# Designing an antibody Fv against Cas2

The target was the CRISPR-associated endoribonuclease Cas2.

Target sequence: MFVVMAYDINVKRVNKALKIGRRYLSWTQNSLFEGELTKAQLAKLKAELKKVIKEDEDSIVFYLVRRPQYMERQVMGKEKGELGLIL

Starting Fv, with heavy and light chains each numbered sequentially: VH: EVQLVESGGGLVQPGRSLRLSCTTSGFTFSEYIMSWFRQAPGKGLEWVGFILTKKYLSTAEYAAFVKGRFTISRDDSRSIAYLQMTSLKPEDTAVYYCSRATLTNEYNVYWGQGTLVTVSS VL: DILMTQTPLSLSVTPGQPASISCKSSQSLLMSNGTNLLYWYLQKPGQSPQLLIYEASNRLSGVPERFSGSGSGTDFTLKIRRVEAEDVGVYYCMQDYWLPDTFGQGTKVEIK

Backbone model:
């Protein structure tokens, strides 16, 4: 499945969360990861992030894209991050 | 030799609860993801859910049709996986299988023999 | 849910002849890394399912070489080069691309 993960995590904890996120997904820009995961990998990612975040302060949103070939990514301004994946 | 044996099936009335057990041997149970599947009589297979290892907080994922009615758990000290079923419906009638997934690719190679659950008045 | 459609639903085969089973998915099962999340199972009479082929084309260790899987995207095929008596049962394709995992209806293979 194609996953877009948006996050708003306190600077005190954000580096640990980024290290976890990079093991599963591609960092694309501030507060955003994307990539393809199996259902088990997504569950593992969520479990690892739960160990690091404070649920009453931090926010992570997962968008699960059923048909990523219909998703169009458009960039305005500078292309950031490791890779913008289309498909 | 890897073995998985399901137990706890039987006849139960709608609305009741039942706990299935998957007793395992021949491998280090705590290192493996465990899955549950079911097969209604004369029908195809359906995925029920899986449970992660302790490294991943033993969290579980479920099919939508078991929506808050089923709970998967594990006892690593006894090498047993459980499927707790509540609010059982006639459409839950099936043979229930547990299966072991590999750590790296999550393939379900080893399956138990299954246990029949019949939900009928 | 991803619909998995198998054809034929039933086959009667003379021992030693080939068999071919088609599986079509309602959407692509191909990940960007080139992996197809498609699996083939055999359920022999009175037995639990057994995995034959993982990721569309990889034969599980211990599965006879007469079994092969092919295809990509939405169209997949399981082939048995020369059917033997022990190959009777119901064959299922399954996808692991999107939750929930879904199976085809099954293809019953019998010996004439």
């Amino acid at each position: 499945m194609f996953v877009v993960m948006a996050y708003d995590i306190n600077v005190k904890r954000v580096n640990k969360a980024l290290k976890i996120g990079r093991r599963y997904l591609s960092w694309t820009q501030n507060s955003l990861f994307e990539g393809e995961l199996t259902k088990a990998q997504l569950a593992k990612l969520k479990a690892e992030l739960k160990k690091v975040i404070k649920e009453d302060e931090d926010s992570i949103v997962f968008y699960l894209v059923r048909r990523p070939q219909y998703m169009e990514r458009q960039v305005m301004g500078k292309e950031k991050g490791e890779l913008g994946l289309i498909l | 030799e890897v073995q998985l044996v399901e137990s706890g099936g039987g006849l139960v009335q709608p609305g009741r609860s039942l706990r299935l057990s998957c007793t395992t041997s021949g491998f280090t149970f705590s290192e493996y993801i465990m899955s549950w599947f079911r097969q209604a009589p004369g029908k195809g297979l359906e995925w029920v859910g899986f449970i992660l290892t302790k490294k991943y907080l033993s969290t579980a994922e479920y099919a939508a049709f078991v929506k808050g009615r089923f709970t998967i758990s594990r006892d690593d000290s006894r090498s047993i996986a459980y499927l707790q079923m509540t609010s059982l419906k006639p459409e839950d009638t099936a043979v229930y299988y547990c299966s072991r997934a590999t750590l790296t690719n999550e393939y379900n190679v080893y399956w138990g023999q299954g246990t029949l659950v019949t939900v009928s008045s | 849910d991803i619909l998995m459609t198998q054809t034929p639903l039933s086959l009667s085969v003379t021992p030693g002849q080939p068999a071919s089973i088609s599986c079509k998915s309602s959407q692509s099962l191909l990940m960007s890394n080139g992996t197809n999340l498609l699996y083939w199972y055999l359920q022999k009479p009175g037995q639990s399912p057994q995995l034959l082929i993982y990721e569309a084309s990889n034969r599980l260790s211990g599965v006879p070489e007469r079994f092969s899987g092919s295809g990509s995207g939405t169209d997949f095929t399981l082939k048995i080069r020369r059917v033997e008596a022990e190959d009777v049962g119901v064959y299922y394709c399954m996808q692991d691309y999107w939750l929930p995992d879904t199976f085809g209806q099954g293809t019953k293979v019998e010996i004439k």

All structures and binding outcomes described here were computed predictions, not laboratory measurements.

## The light-chain loops and their surroundings

In trial 1, heavy T59L with light Y97F/L99D appeared to have no effect on predicted binding. Heavy Leu59 rested on target Ala43 and Ala47, which threonine had only grazed. Light Asp99 kept leucine's contact with target Lys39 and added a salt bridge, while light Phe97 retained the backbone hydrogen bond to target Met1. The added contacts brought no net benefit, so the starting design remained the parent sequence, the one on which the next trial was built.

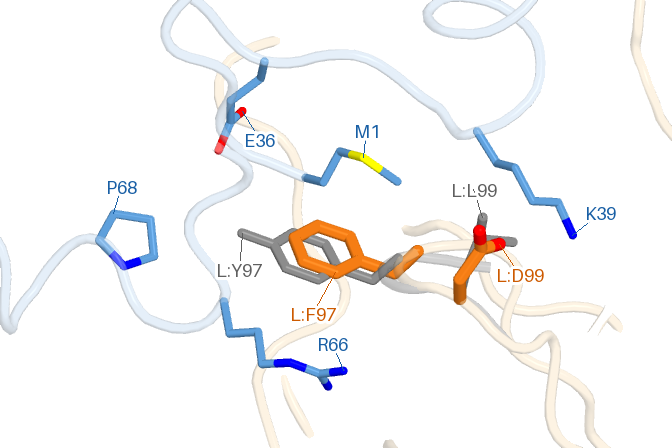
Light Y97F/L99D is shown near target Met1, Lys39 and Arg66, with old side chains gray, new ones orange and target residues blue. The close-ups each come from a single predicted structure, whose polar contacts are dashed; some don't hold up in repeat predictions, and the text doesn't count them.

The light L37T variant of trial 2 was predicted to bind about as well as the parent sequence. Leucine in this CDR-L1 position had merely brushed target Thr38, and threonine made no lasting contact, suggesting that little had depended on it. The mutation was not kept.

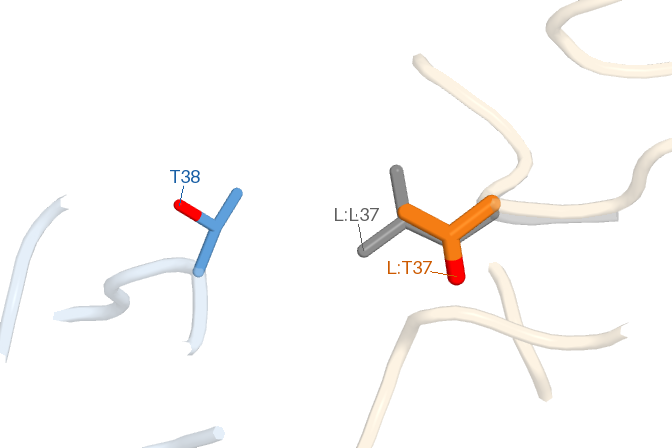
Light L37T is shown beside target Thr38.

Trial 3, light L30I, was computed to be affinity-neutral. A marginal contact with target Glu36 disappeared when the side chain's branch point moved, apparently at little cost. The parent sequence stayed unchanged.

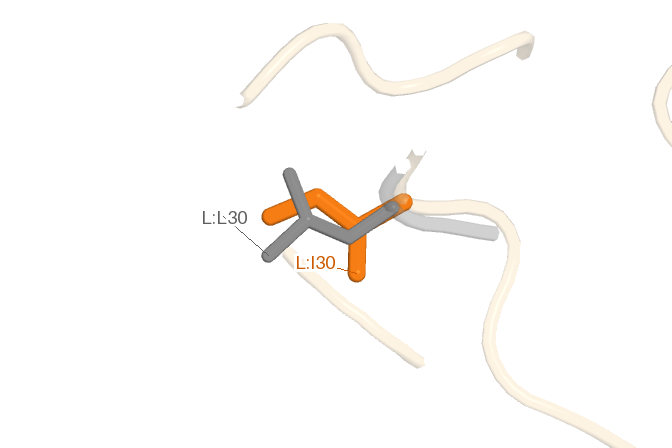
Light L30I is shown with no target residue close enough to draw.

## The heavy-chain loops and the target helix

With heavy L57Y in trial 4, predicted binding came out stronger than for the parent sequence. This CDR-H2 leucine had lain against target Ala47, Lys50 and Lys51. Tyrosine kept only Ala47 and Lys51, and heavy Lys55 lost its backbone hydrogen bond to target Lys51. The contacts alone did not explain the gain, though the flat ring may have fitted better over the alanine methyl group and the lysine's hydrocarbon stem. L57Y was carried forward.

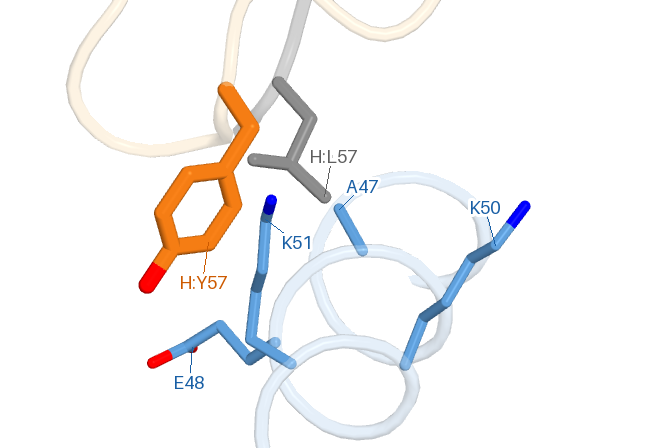
Heavy L57Y is shown with target Ala47, Glu48, Lys50 and Lys51.

What heavy T104D did to modelled binding in trial 5 was essentially nothing. Neither residue at this CDR-H3 position held a steady contact, so the new charge presumably lacked a partner on the target. Hydrogen bonds appeared elsewhere, from heavy Glu106 to target Thr38 and between the backbones of light Tyr97 and target Met1, but the mutation was not retained.

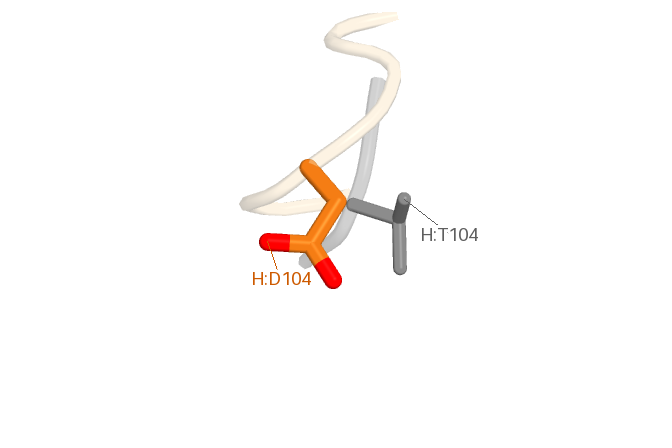
Heavy T104D is shown with no target residue within drawing range.

## Around target Glu36 and the N-terminal strand

In trial 6, light M31Y/W98L appeared to impair predicted binding severely. Light Met31 had rested against target Glu36, and light Trp98 in CDR-L3 had covered target Met1, Leu64, Val65 and Arg66. The variant could not be placed reliably on the target. Leucine may have been too small to replace the indole, or tyrosine may have fitted poorly at position 31. Both mutations were discarded.

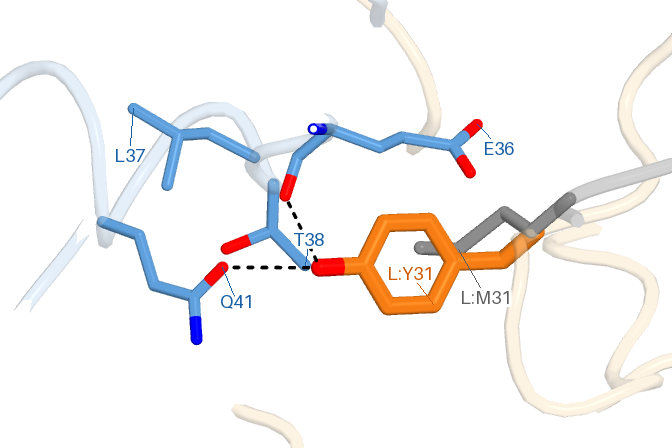
Light M31Y is shown with target Glu36, Leu37, Thr38 and Gln41.

The light S32L/Y97F variant of trial 7 was predicted to bind better. Light Leu32 gave up serine's side-chain hydrogen bond to target Glu36, kept the backbone one, and nestled against target Phe2 and Glu36. Light Phe97 only skimmed target Met1, where tyrosine had made fuller contact. Covering a phenyl ring with leucine offered a plausible explanation, although neither mutation was tested alone. Both entered the parent sequence.

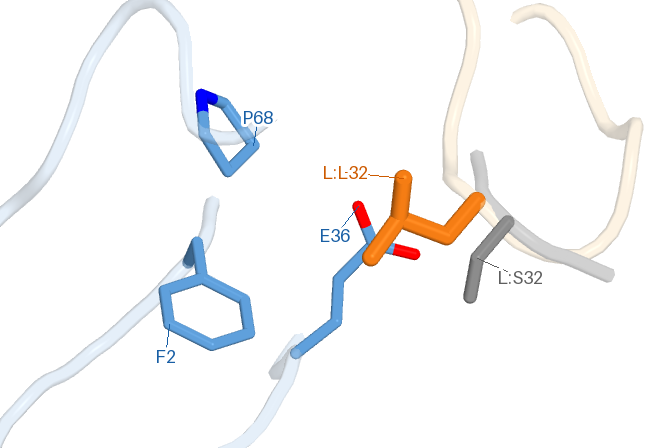
Light S32L is shown with target Phe2, Glu36 and Pro68.

Trial 8, light M31R, was computed to be strongly affinity-reducing. Methionine had lain against target Glu36, and arginine could in principle pair with that acid, but no dependable bound arrangement emerged to explain the loss. A nearby opposite charge was evidently not enough in this background, and methionine stayed.

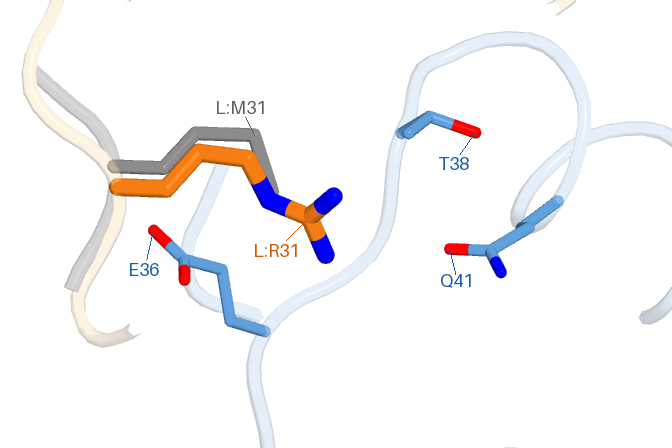
Light M31R is shown with target Glu36, Thr38 and Gln41.

## Both chains around target Lys39 and its helix

With heavy F50L/Y57W and light F97L in trial 9, predicted binding came out far weaker than for the parent sequence. Heavy Phe50 had contacted target Lys39 and Ala43, heavy Tyr57 had covered target Ala47 and Lys51, and light Phe97 had grazed target Met1. The variant's placement was too uncertain to give new contacts. Removing two rings and enlarging another may have spoiled the fit, but no single mutation could be blamed, and none was kept.

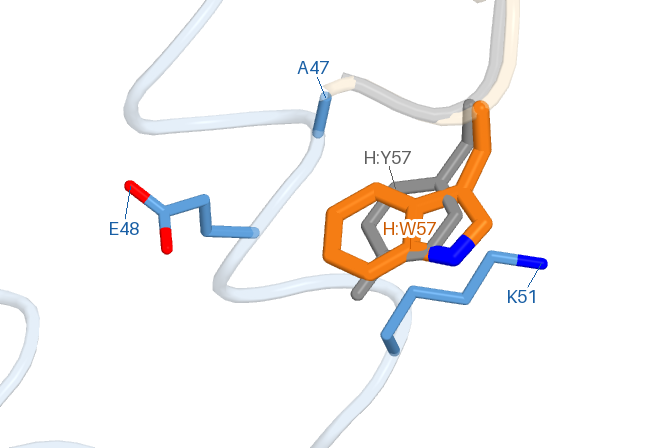
Heavy Y57W is shown with target Ala47, Glu48 and Lys51.

What light M31R/D96N/P100T did to modelled binding in trial 10 was improve it. Light Arg31 kept methionine's contact with target Glu36 and added a salt bridge. In CDR-L3, light Asn96 lost aspartate's contact with target Lys39, while light Thr100, unlike proline, just reached that lysine. Light Leu99 gained target Met1 and traded its packing against target Lys39 for a backbone hydrogen bond.

Since M31R alone had fared badly in the same parent sequence, one or both CDR-L3 mutations apparently changed its effect, perhaps by letting the loop settle differently. All three were carried forward.

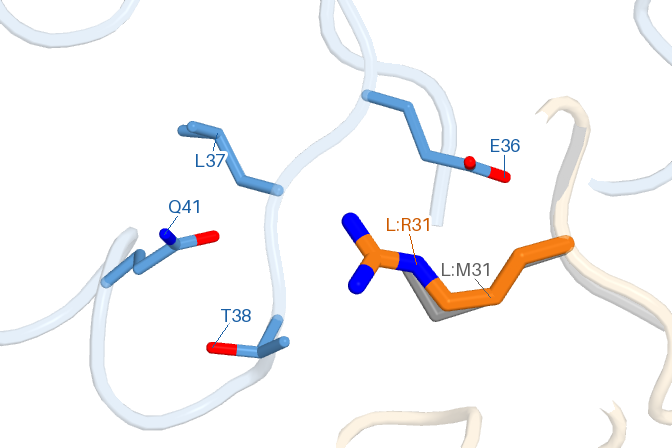
Light M31R is shown with target Glu36, Leu37, Thr38 and Gln41.

In trial 11, heavy L103E with light R31M appeared to improve predicted binding. Restoring light Met31 removed the salt bridge but gave contacts with both target Glu36 and Thr38. Heavy position 103 made no steady contact as either leucine or glutamate. The salt bridge was therefore dispensable here, although the gain could not be assigned to either mutation. Both joined the parent sequence.

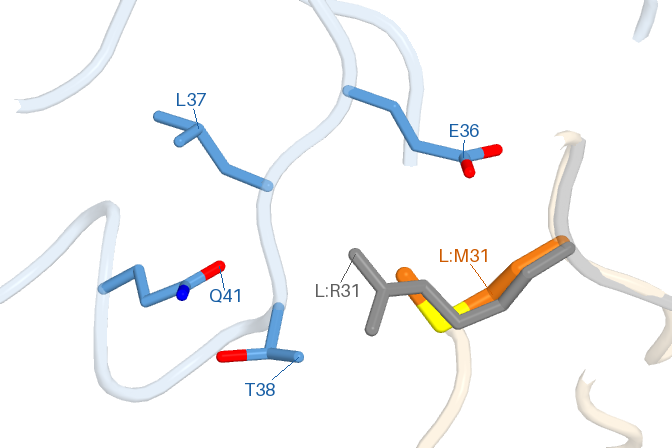
Light R31M is shown with target Glu36, Leu37, Thr38 and Gln41.

The trial 12 variant, heavy Y57K with light L99F, was predicted to bind much worse. Heavy Lys57 lost tyrosine's contact with target Ala47 and brought a positive charge beside target Lys51. Light Phe99 touched target Met1 and Leu64, as leucine had, and made a backbone hydrogen bond to target Lys39. Heavy Glu103 even gained a salt bridge with target Lys44. Lost packing and charge repulsion at position 57 were plausible causes, but L99F could also have contributed. Neither was kept.

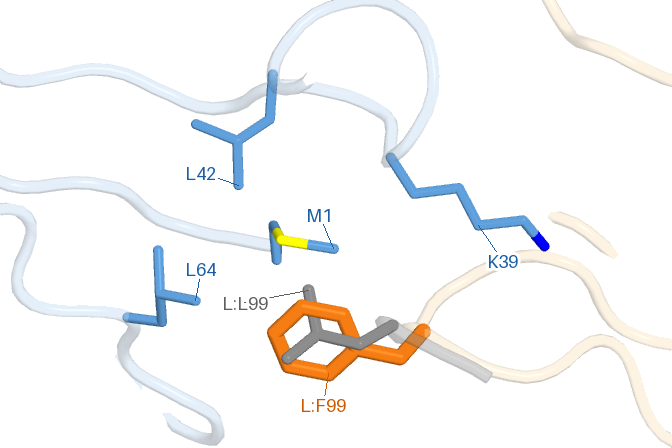
Light L99F is shown with target Met1, Lys39, Leu42 and Leu64.

Trial 13, heavy Y57L, was computed to be affinity-reducing. Leucine regained target Lys50 alongside Ala47 and Lys51, and heavy Lys55 recovered its backbone hydrogen bond to target Lys51. This reversal agreed with trial 4, suggesting that the fit of the ring mattered more than touching an extra neighbour. Tyrosine was retained.

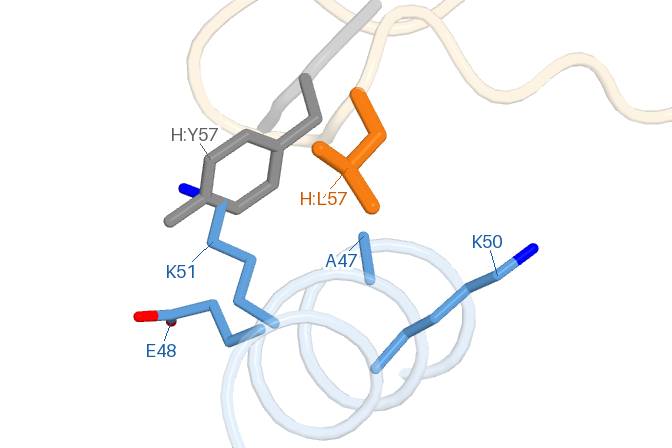
Heavy Y57L is shown with target Ala47, Glu48, Lys50 and Lys51.

## The patch around target Phe2 and Leu64

With light L32R/W98Y in trial 14, predicted binding came out weaker than for the parent sequence. Light Arg32 kept target Phe2 and the backbone hydrogen bond to target Glu36, but lost leucine's packing against target Glu36 and Pro68. Light Tyr98 gained a hydrogen bond to the backbone of target Leu64 but, unlike tryptophan, missed target Val65. This patch seemed to favor broad nonpolar coverage over added polar groups, and the pair was dropped.

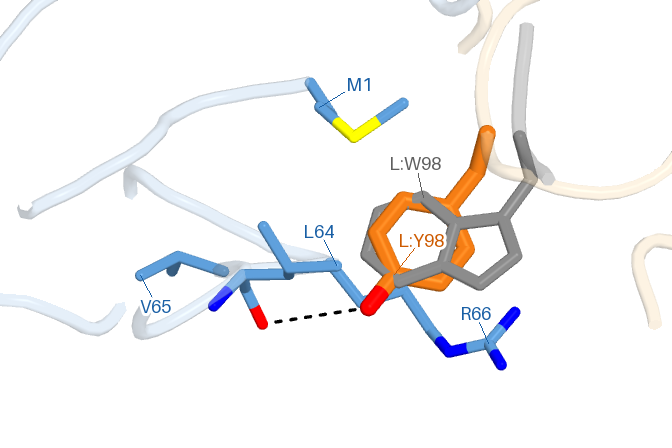
Light W98Y is shown with target Met1, Leu64, Val65 and Arg66.

## The helix from target Lys39 to Lys44

What heavy E103V/N105L with light N96H did to modelled binding in trial 15 was reduce it. Heavy Leu105 lost asparagine's contact with target Ala40. Heavy Val103 grazed target Lys44, where glutamate had made no steady contact, and light His96 met target Lys39 more fully than asparagine had. The loss at position 105 may have mattered, but heavy Phe50 and Glu106 both picked up target Ala40, leaving the cause unclear. The parent sequence stood.

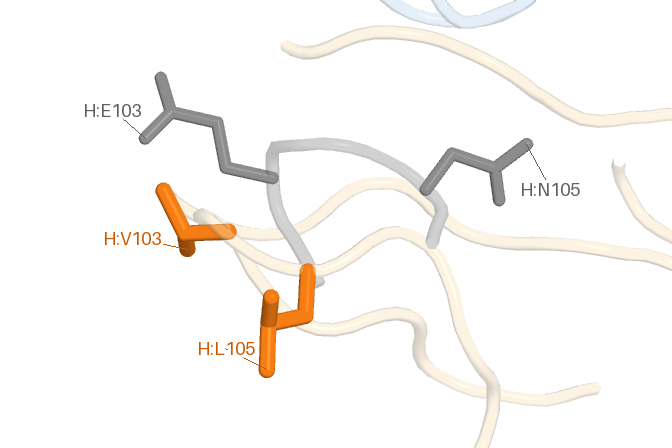
Heavy E103V/N105L is shown with the old binder laid onto the new pose and no target residue close enough to draw.

In trial 16, heavy L52N with light D101E appeared to impair predicted binding severely. Heavy Leu52 had rested on target Ala43 and Lys44, and light Asp101 had formed a salt bridge with target Lys39. No trustworthy placement was found for the variant. A polar amide may have suited the helix face poorly, or the longer acid may have disturbed the charge pair. Neither mutation was adopted.

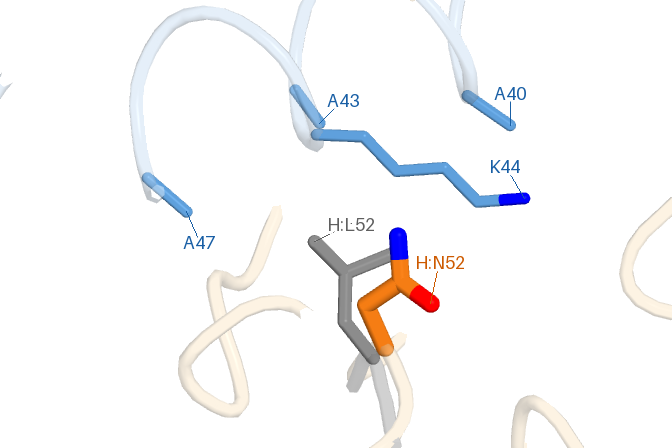
Heavy L52N is shown near target Ala40, Ala43, Lys44 and Ala47, with the variant laid onto the earlier design's pose.

## The whole interface

The best design came from trial 11 and was predicted to bind far better than the start, with a confidently modelled interface. It carried heavy L57Y/L103E and light S32L/D96N/Y97F/P100T.

Final sequence: VH: EVQLVESGGGLVQPGRSLRLSCTTSGFTFSEYIMSWFRQAPGKGLEWVGFILTKKYYSTAEYAAFVKGRFTISRDDSRSIAYLQMTSLKPEDTAVYYCSRATETNEYNVYWGQGTLVTVSS VL: DILMTQTPLSLSVTPGQPASISCKSSQSLLMLNGTNLLYWYLQKPGQSPQLLIYEASNRLSGVPERFSGSGSGTDFTLKIRRVEAEDVGVYYCMQNFWLTDTFGQGTKVEIK

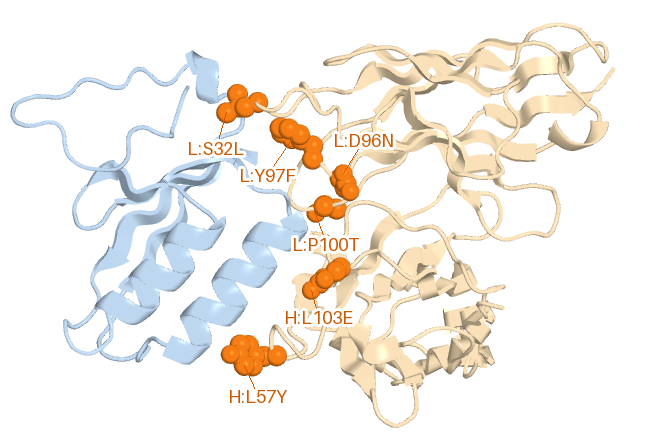
The whole final complex is shown with the target pale blue, the binder pale orange and side chains that differ from the start as orange spheres.

Along the target helix, the predictions favored aromatic and nonpolar CDR-H2 side chains. Heavy Tyr57 over target Ala47 and Lys51 had the clearest support, having been tested alone in both directions. Heavy Phe50, Leu52 and Tyr56 covered the adjoining surface, heavy Asn105 met target Ala40, and heavy Trp47 and the short acid of light Asp101 held target Lys39.

On the target strands, the predictions favored light Trp98 across target Met1 and Leu64 to Arg66, flanked by light Phe97 and Leu99. They also favored light Leu32 against target Phe2 and Pro68, and flexible light Met31 beside target Glu36. Light Asn96 and Thr100 were supported only as a pair.

The changes to avoid were leucine at heavy 57 and arginine at light 31 without the accompanying CDR-L3 mutations. Less certainly, because they came in combinations, the predictions disfavored shrinking light Trp98 or heavy Phe50, placing positive charge at heavy 57 or light 32, making heavy 52 polar, and lengthening light Asp101. An extra salt bridge or hydrogen bond was, by itself, a poor guide to predicted affinity.